Study questions on a minibinder for a Bacillaceae transition state regulator

The target is the transcriptional pleiotropic regulator of transition state genes from Bacillaceae, one of a family of DNA-binding proteins that help control gene expression as cells leave rapid growth. Calculation supplies both the structures and every judgement of binding in this document; none of it is experimental data.

Target sequence: MKSTGIVRKVDHLGRIVVPKELRRSLNINENDPMEVFVDGEKVILQKYRPAKECLVTGEIDDENKEYAGGIVLSQQGADQLLKELQEALNKQ

The binder is a minibinder of 86 residues, built from helices.

Starting design: MSHLDRLIERSSDNRAVALAILSLLAEPYGKGGGEKLRRKAEEYERKAKTEEEFIEFLDELAREFLPEEIQEPAKKLLRQIIENSQ

Structure prediction before any mutation:
């Protein structure tokens, strides 16, 4: 764990500013969702990554499936990719 | 091949892509392909020390989970994905 030397106050609405330098280095953009964790006395903020985002189409759906290798595809993305693969294999 | 190219471009791991493609190709033929294949893929991924060992494991998976008529074309495609990684 590395100190940044940066100190910020929590305001009257419970908000704290994520420093600009950290947002740049961690690729955190406006409107990106952040997941909040608690670890002992620490509050940890992590860029929220959609667990079920199709790697081919970008679709986010709880019904997307994980395939071998840890790759997530929607049914539509899987069907389209499978069709392409079958066509490529049949030309051989 | 635009969907395959997109998958390769967006993934950081061509071994993962090769396993996913094999899993996807096996799905229509159904018997044990989902869970059994994932379990074996995880085991082989841990065991493979070299690219050639991983390719040999892919060949074994293709022989076990794919119909005979597509085994050789599939092995060729999977090998190309692995060998063209950088």
């Amino acid at each position: 764990m590395k100190s940044t030397g940066i100190v910020r106050k929590v305001d009257h609405l419970g908000r704290i500013v994520v420093p600009k330098e950290l947002r740049r280095s961690l690729n955190i953009n406006e409107n990106d969702p952040m997941e909040v964790f608690v670890d002992g006395e620490k509050v940890i903020l992590q860029k929220y990554r959609p667990a079920k985002e199709c790697l081919v189409t970008g679709e986010i759906d709880d019904e997307n499936k994980e395939y071998a290798g840890g790759i997530v595809l929607s049914q539509q993305g899987a069907d389209q990719l499978l069709k392409e693969l079958q066509e490529a294999l049949n030309k051989q | 091949m635009s969907h395959l190219d997109r998958l390769i471009e967006r993934s950081s791991d061509n071994r993962a892509v090769a396993l996913a493609i094999l899993s996807l190709l096996a799905e229509p033929y159904g018997k044990g392909g989902g869970e059994k294949l994932r379990r074996k893929a995880e085991e082989y991924e841990r065991k493979a020390k070299t690219e050639e060992e991983f390719i040999e494991f892919l060949d074994e998976l293709a022989r076990e989970f794919l119909p005979e008529e597509i085994q050789e074309p599939a092995k060729k495609l999977l090998r190309q994905i692995i060998e063209n990684s950088q």

In the predicted complex, the binder's helix 2 lies at the centre. L19, A20 and S23 run beside the target's strand residues A68 and I71 and the nearby loop residue G69, while I21, L24 and L25 face a greasy helical surface that includes L81, L82, L85 and L89. Helix 1 covers the target's loop residues L55 and V56 and reaches Q80 and E84 through H3. R38 on helix 3 meets the strand at E66 and A68, and P73 and L77 on helix 5 touch the target's far end near L89. Helix 4 stays clear of the target. Each variant below is made from the best design so far and compared with it.

Q: The first variant makes the change Q80->E on helix 5 of the binder. Q80 has no steady contact with the target. What does a negative charge do here?
A: The predicted effect is neutral, so the best design so far stays as it is. E80 makes no steady contact either, and a charge placed away from the target probably has little to act on.

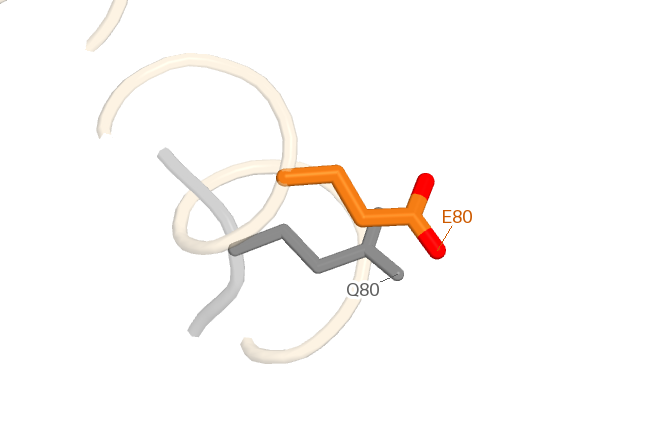
Close-up of the change Q80->E, with the old side chain in gray and the new one in orange; no target residue, which would be blue, is close enough to be drawn. The close-ups each come from a single predicted structure, whose polar contacts are dashed; the description keeps to bonds found in a majority of the models.

Q: Next comes A41->G on helix 3. A41 only grazes the target's A68. Does trimming it to glycine matter?
A: Predicted binding hardly moves, and the change is not kept. G41 loses the light touch on A68, which was probably too slight to count for much.

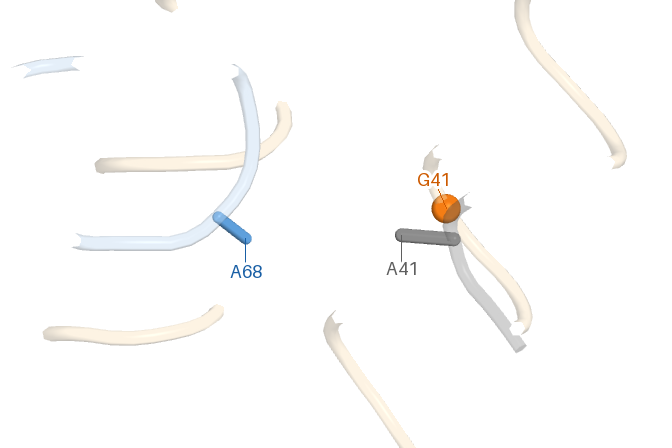
Close-up of the change A41->G beside the target's A68.

Q: This variant carries S23->H on helix 2. The small S23 rests against the target's strand residue A68. How does a larger, aromatic, polar side chain fare in its place?
A: It is predicted to bind better, and H23 is carried forward. The histidine packs against both Y67 and A68, and its side chain hydrogen-bonds to the backbone of A68. V17 loses its packing on I71 in the same model. The likely reason for the gain is that histidine offers more surface than serine while still being able to hydrogen-bond to the strand.

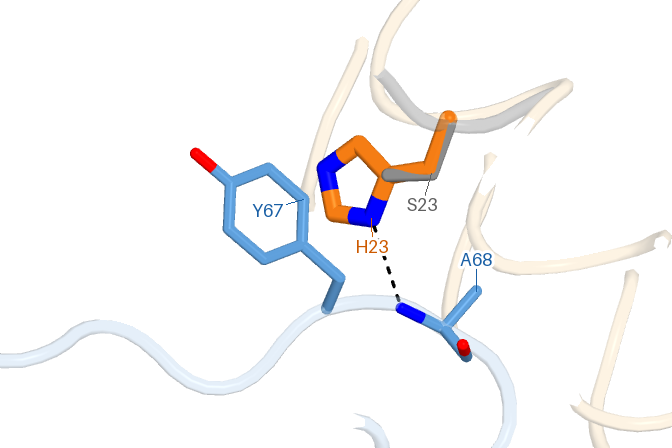
Close-up of the change S23->H beside the target's Y67 and A68.

Q: Two changes come together here, L19->I/A74->T. L19, on helix 2, packs against the target's A68 and G69; A74, on helix 5, lightly touches L89. What happens when both are swapped?
A: The predicted effect is close to nil, and neither change is kept. I19 still packs on A68 and G69, and T74 still only brushes L89. Isoleucine and leucine are similar in size and greasiness, which probably explains why little shifts at position 19. Elsewhere, L7 no longer packs on V56, nor L77 on L89.

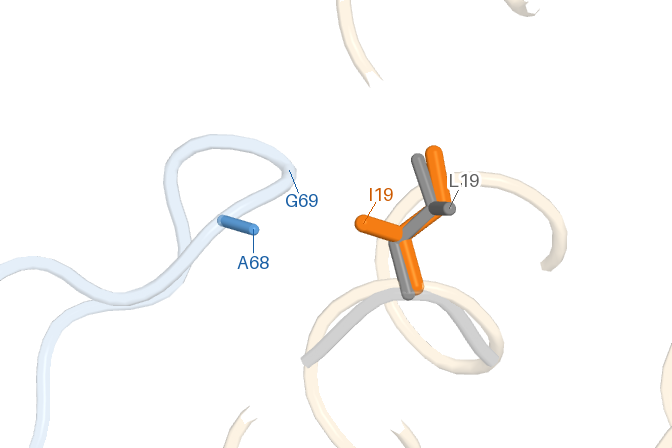
Close-up of the change L19->I beside the target's A68 and G69.

Q: Now consider L25->I/K76->L. L25, on helix 2, packs on the target's L85 and L89, while K76, on helix 5, makes only a light contact with Q92. Does this pair alter the picture?
A: No clear difference is predicted, and the best design so far is unchanged. I25 keeps L85 and L89, and L76 touches Q92 as lightly as the lysine did. I21 picks up L81, while L77 loses L89. At position 25, one branched greasy side chain seems able to stand in for another.

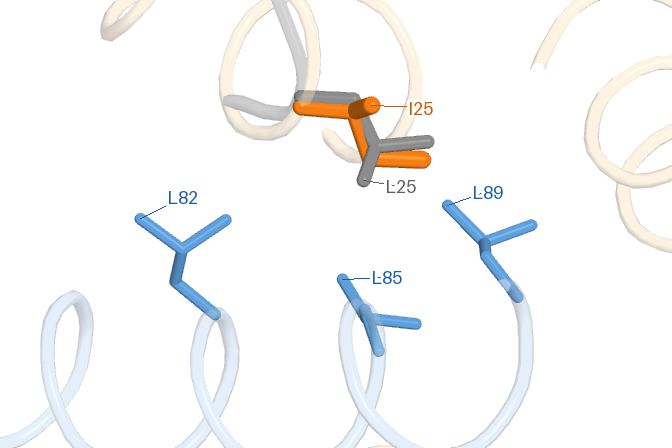
Close-up of the change L25->I beside the target's L82, L85 and L89, with the old binder laid onto the new pose.

Q: Another pair on helix 2 follows, A16->N/P28->K. A16 packs against the target's G69 and I71. P28, near the other end of the helix, makes only loose contact with L82 and Q86. What do a polar residue and a charged one do at these places?
A: Together they are predicted to improve binding, and both are carried forward. N16 keeps the packing on G69 and I71, and K28 now packs on L82. Y29 gains a hydrogen bond to Q86, L4 packs on L81 and V17 on I71, though P73 and L77 both lose L89. Lysine's long chain may cover L82 more fully than proline does, but the variant cannot show which change matters.

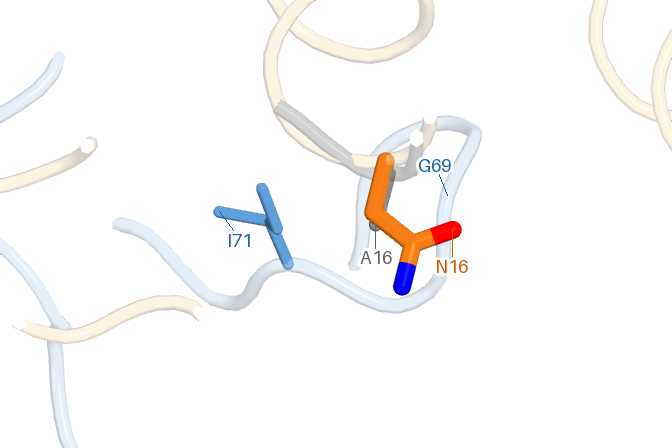
Close-up of the change A16->N beside the target's G69 and I71.

Q: The next variant has R38->K/N84->R. R38, on helix 3, packs on the target's E66 and A68 and forms a salt bridge with E66. N84, in the loop near the binder's end, has no steady contact. Is one positive residue as good as another at 38, and does a new one at 84 count?
A: The pair is predicted to bind better, and both changes join the best design so far. K38 packs on E66, Y67 and A68, and its side chain hydrogen-bonds to the backbone of E66, although the salt bridge is no longer seen. R84 still has no steady contact, and I21 gains L81. Keeping a positive charge near the acidic E66 probably suits this spot, but the contacts do not fully explain the gain, and the two changes are not separated.

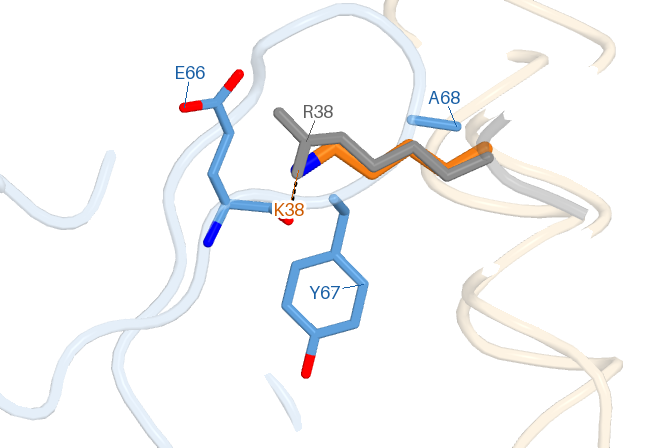
Close-up of the change R38->K beside the target's E66, Y67 and A68.

Q: S11->A changes a loop residue of the binder that lightly touches the target's L55 and I71. Does losing its hydroxyl group matter?
A: The prediction is a near tie, so S11 stays. A11 touches the same two residues just as lightly, while V17 loses I71. The side chains are close in size, and the serine's hydroxyl probably does little for the interface.

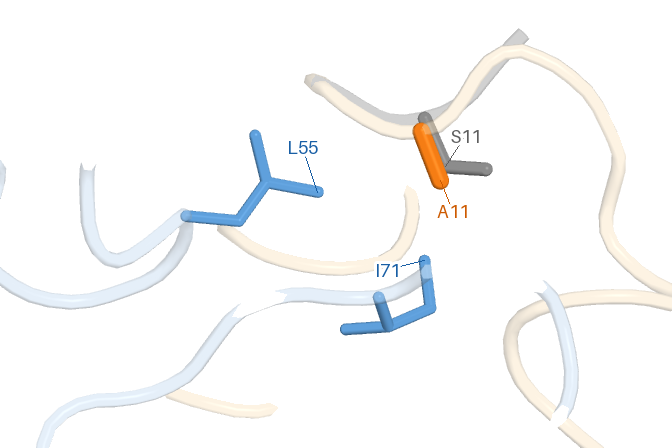
Close-up of the change S11->A beside the target's L55 and I71.

Q: H3->P falls at the start of helix 1. H3 is busy: it packs on the target's V56, Q80 and E84, its side chain hydrogen-bonds to Q80 and E84, and its backbone also bonds to E84. What follows when proline replaces it?
A: The change is predicted to boost binding, and P3 is carried forward. The proline packs on Q80 and L81, the histidine's hydrogen bonds are gone, and the neighbouring S2 now hydrogen-bonds to E84. The contacts alone do not account for the gain. One possible reason is that proline is well suited to the first turn of a helix.

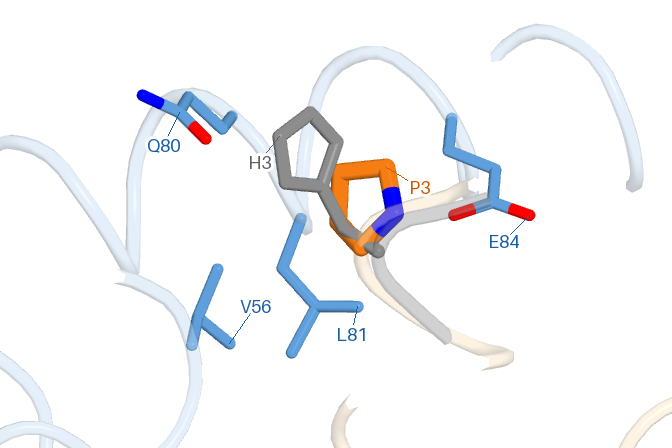
Close-up of the change H3->P beside the target's V56, Q80, L81 and E84.

Q: E56->R reverses a charge on helix 4, where E56 has no steady contact with the target. Does the reversal reach the interface?
A: Apparently not: predicted binding is about level, and E56 remains. R56 makes no steady contact, so the swap is probably too remote to matter much.

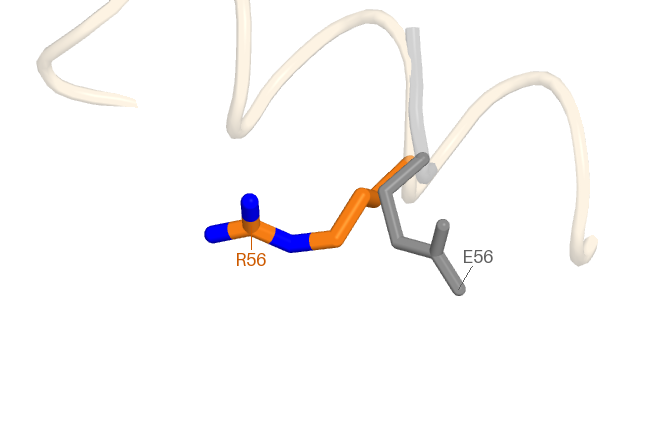
Close-up of the change E56->R, with no target residue close enough to be drawn.

Q: I70->L reshapes a greasy side chain on helix 5. I70 has no steady contact with the target. Can leucine find one?
A: Only a faint one, and the predicted effect is neutral, so I70 stays. L70 grazes L89, and L77 packs on L89 as well. Such light added contact at the edge is probably worth little.

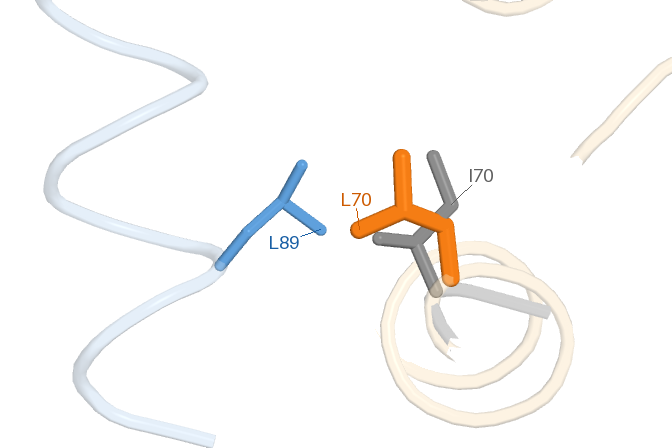
Close-up of the change I70->L beside the target's L89.

Q: K36->E/K75->I removes two positive charges, one on helix 3 and one on helix 5. Neither lysine has a steady contact with the target. Does the pair register?
A: Binding is predicted to be much the same, and both lysines are kept. E36 and I75 also make no steady contact, which fits the lack of any clear effect.

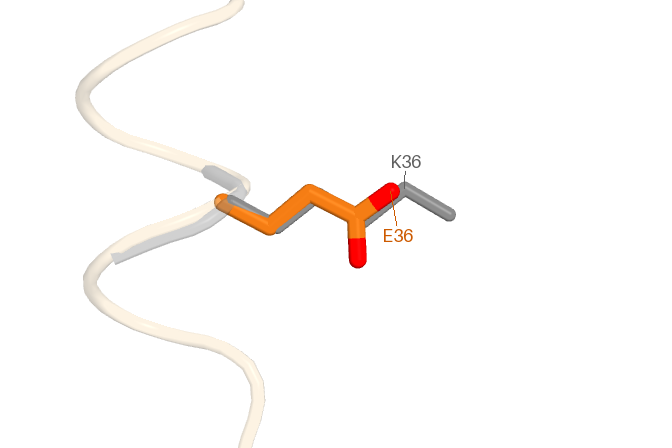
Close-up of the change K36->E, with the old binder laid onto the new pose and no target residue close enough to be drawn.

Q: L4->R/P73->M touches both ends of the binder. L4, on helix 1, packs on the target's L81, and its backbone hydrogen-bonds to E84. P73, on helix 5, packs on Q92. How does this exchange turn out?
A: The pair is predicted to impair binding, and the best design so far stands. R4 forms a salt bridge with E84, packs on E84 and L85 and keeps the backbone bond, but the packing on L81 is gone. M73 packs on L89 instead of Q92. Around them, P3 and L7 gain V56 and L7 gains L81, while L7 loses I71 and K76 loses Q92. Perhaps the charge pair does not repay the lost greasy contact at L81, though the methionine may share the blame.

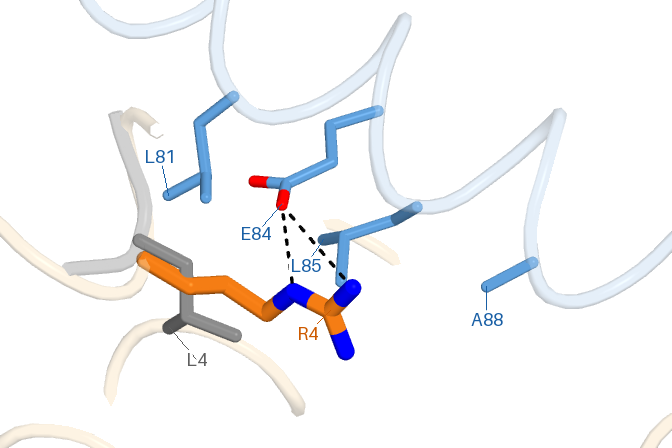
Close-up of the change L4->R beside the target's L81, E84, L85 and A88, with the old binder laid onto the new pose.

Q: L4->A/L7->S shortens two leucines on helix 1. L4 packs on the target's L81 and bonds to E84 through its backbone; L7 packs on L55 and I71. What does the helix lose?
A: A great deal: the pair is predicted to diminish binding strongly, and it is dropped. Neither A4 nor S7 keeps a steady contact, S2 loses its hydrogen bond to E84, and P3 loses Q80 and L81. Small or polar side chains probably cannot replace the greasy surface of the leucines, but the share owed to each change is unknown.

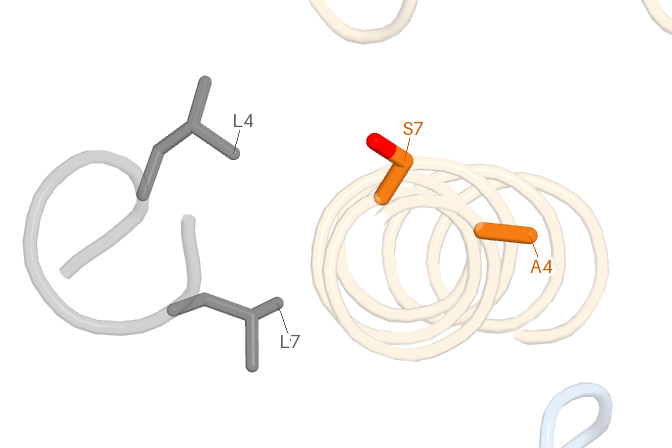
Close-up of the changes L7->S and L4->A, with the old binder laid onto the new pose and no target residue close enough to be drawn.

Q: S11->A returns, this time in a binder that also carries P3. S11 still lightly touches the target's L55 and I71. Does the new setting alter the answer?
A: It does not; the predicted effect is again neutral, and S11 is retained. A11 makes the same light contacts, which supports the view that the hydroxyl matters little here.

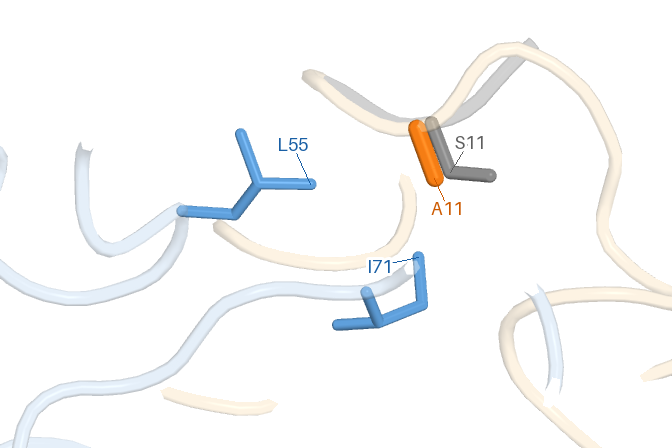
Close-up of the change S11->A, in the binder carrying P3, beside the target's L55 and I71.

Q: I21->V trims a greasy side chain on helix 2 that packs on the target's L85. Is the smaller version enough?
A: It holds roughly level in the prediction, and I21 stays. V21 still packs on L85, while P3 and L7 gain V56 and L7 also gains L81. Valine is only slightly smaller and just as nonpolar, so it probably fills much the same role.

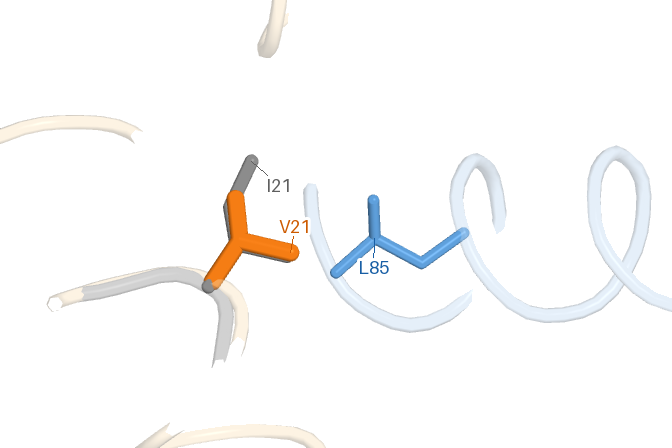
Close-up of the change I21->V beside the target's L85, with the old binder laid onto the new pose.

Q: E60->F puts a large aromatic residue on helix 4, where E60 has no steady contact with the target. Does the added bulk find a partner?
A: No, and the predicted effect is neutral, so E60 stays. F60 makes no steady contact. A salt bridge appears between the binder's E35 and the target's K65, but it brings no clear predicted gain.

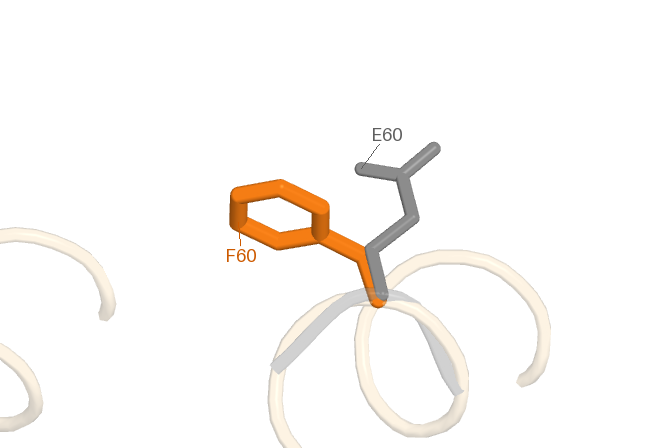
Close-up of the change E60->F, with no target residue close enough to be drawn.

The best design overall is therefore the one carrying H3->P, A16->N, S23->H, P28->K, R38->K and N84->R. It is predicted to bind far better than the starting design, and its modelled interface is confident.

Final design: MSPLDRLIERSSDNRNVALAILHLLAEKYGKGGGEKLKRKAEEYERKAKTEEEFIEFLDELAREFLPEEIQEPAKKLLRQIIERSQ

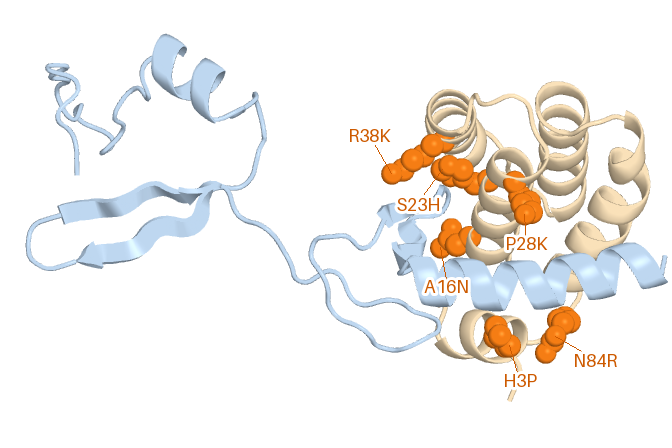
The whole final complex, with the target in pale blue, the binder in pale orange and the side chains that differ from the starting design shown as orange spheres.

What does this target want from a binder? The predictions favor a greasy core on helices 1 and 2. Positions 4 and 7 look best left as leucine, facing L81, L55 and I71: the variants that replace them do worse, although each carries a second change. Positions 19, 21 and 25 need nonpolar side chains of similar size, and swaps among leucine, isoleucine and valine there are roughly neutral.

Along the target's strand, position 23 favors histidine, which can both pack and hydrogen-bond; this is a clear case, since the change is tested alone. Position 38 suits a long, positive side chain near E66, with lysine in the better variant, though N84->R comes with it. Asparagine at 16 and lysine at 28 are favored as a pair. Proline at 3 is favored on its own, even at the cost of the histidine's hydrogen bonds.

What to avoid is giving up greasy contact on helix 1 for small or polar side chains, or counting on a new salt bridge to make up for it. Changes at positions that hardly touch the target, such as 11, 41, 56, 60 and 80, are predicted to bring little either way.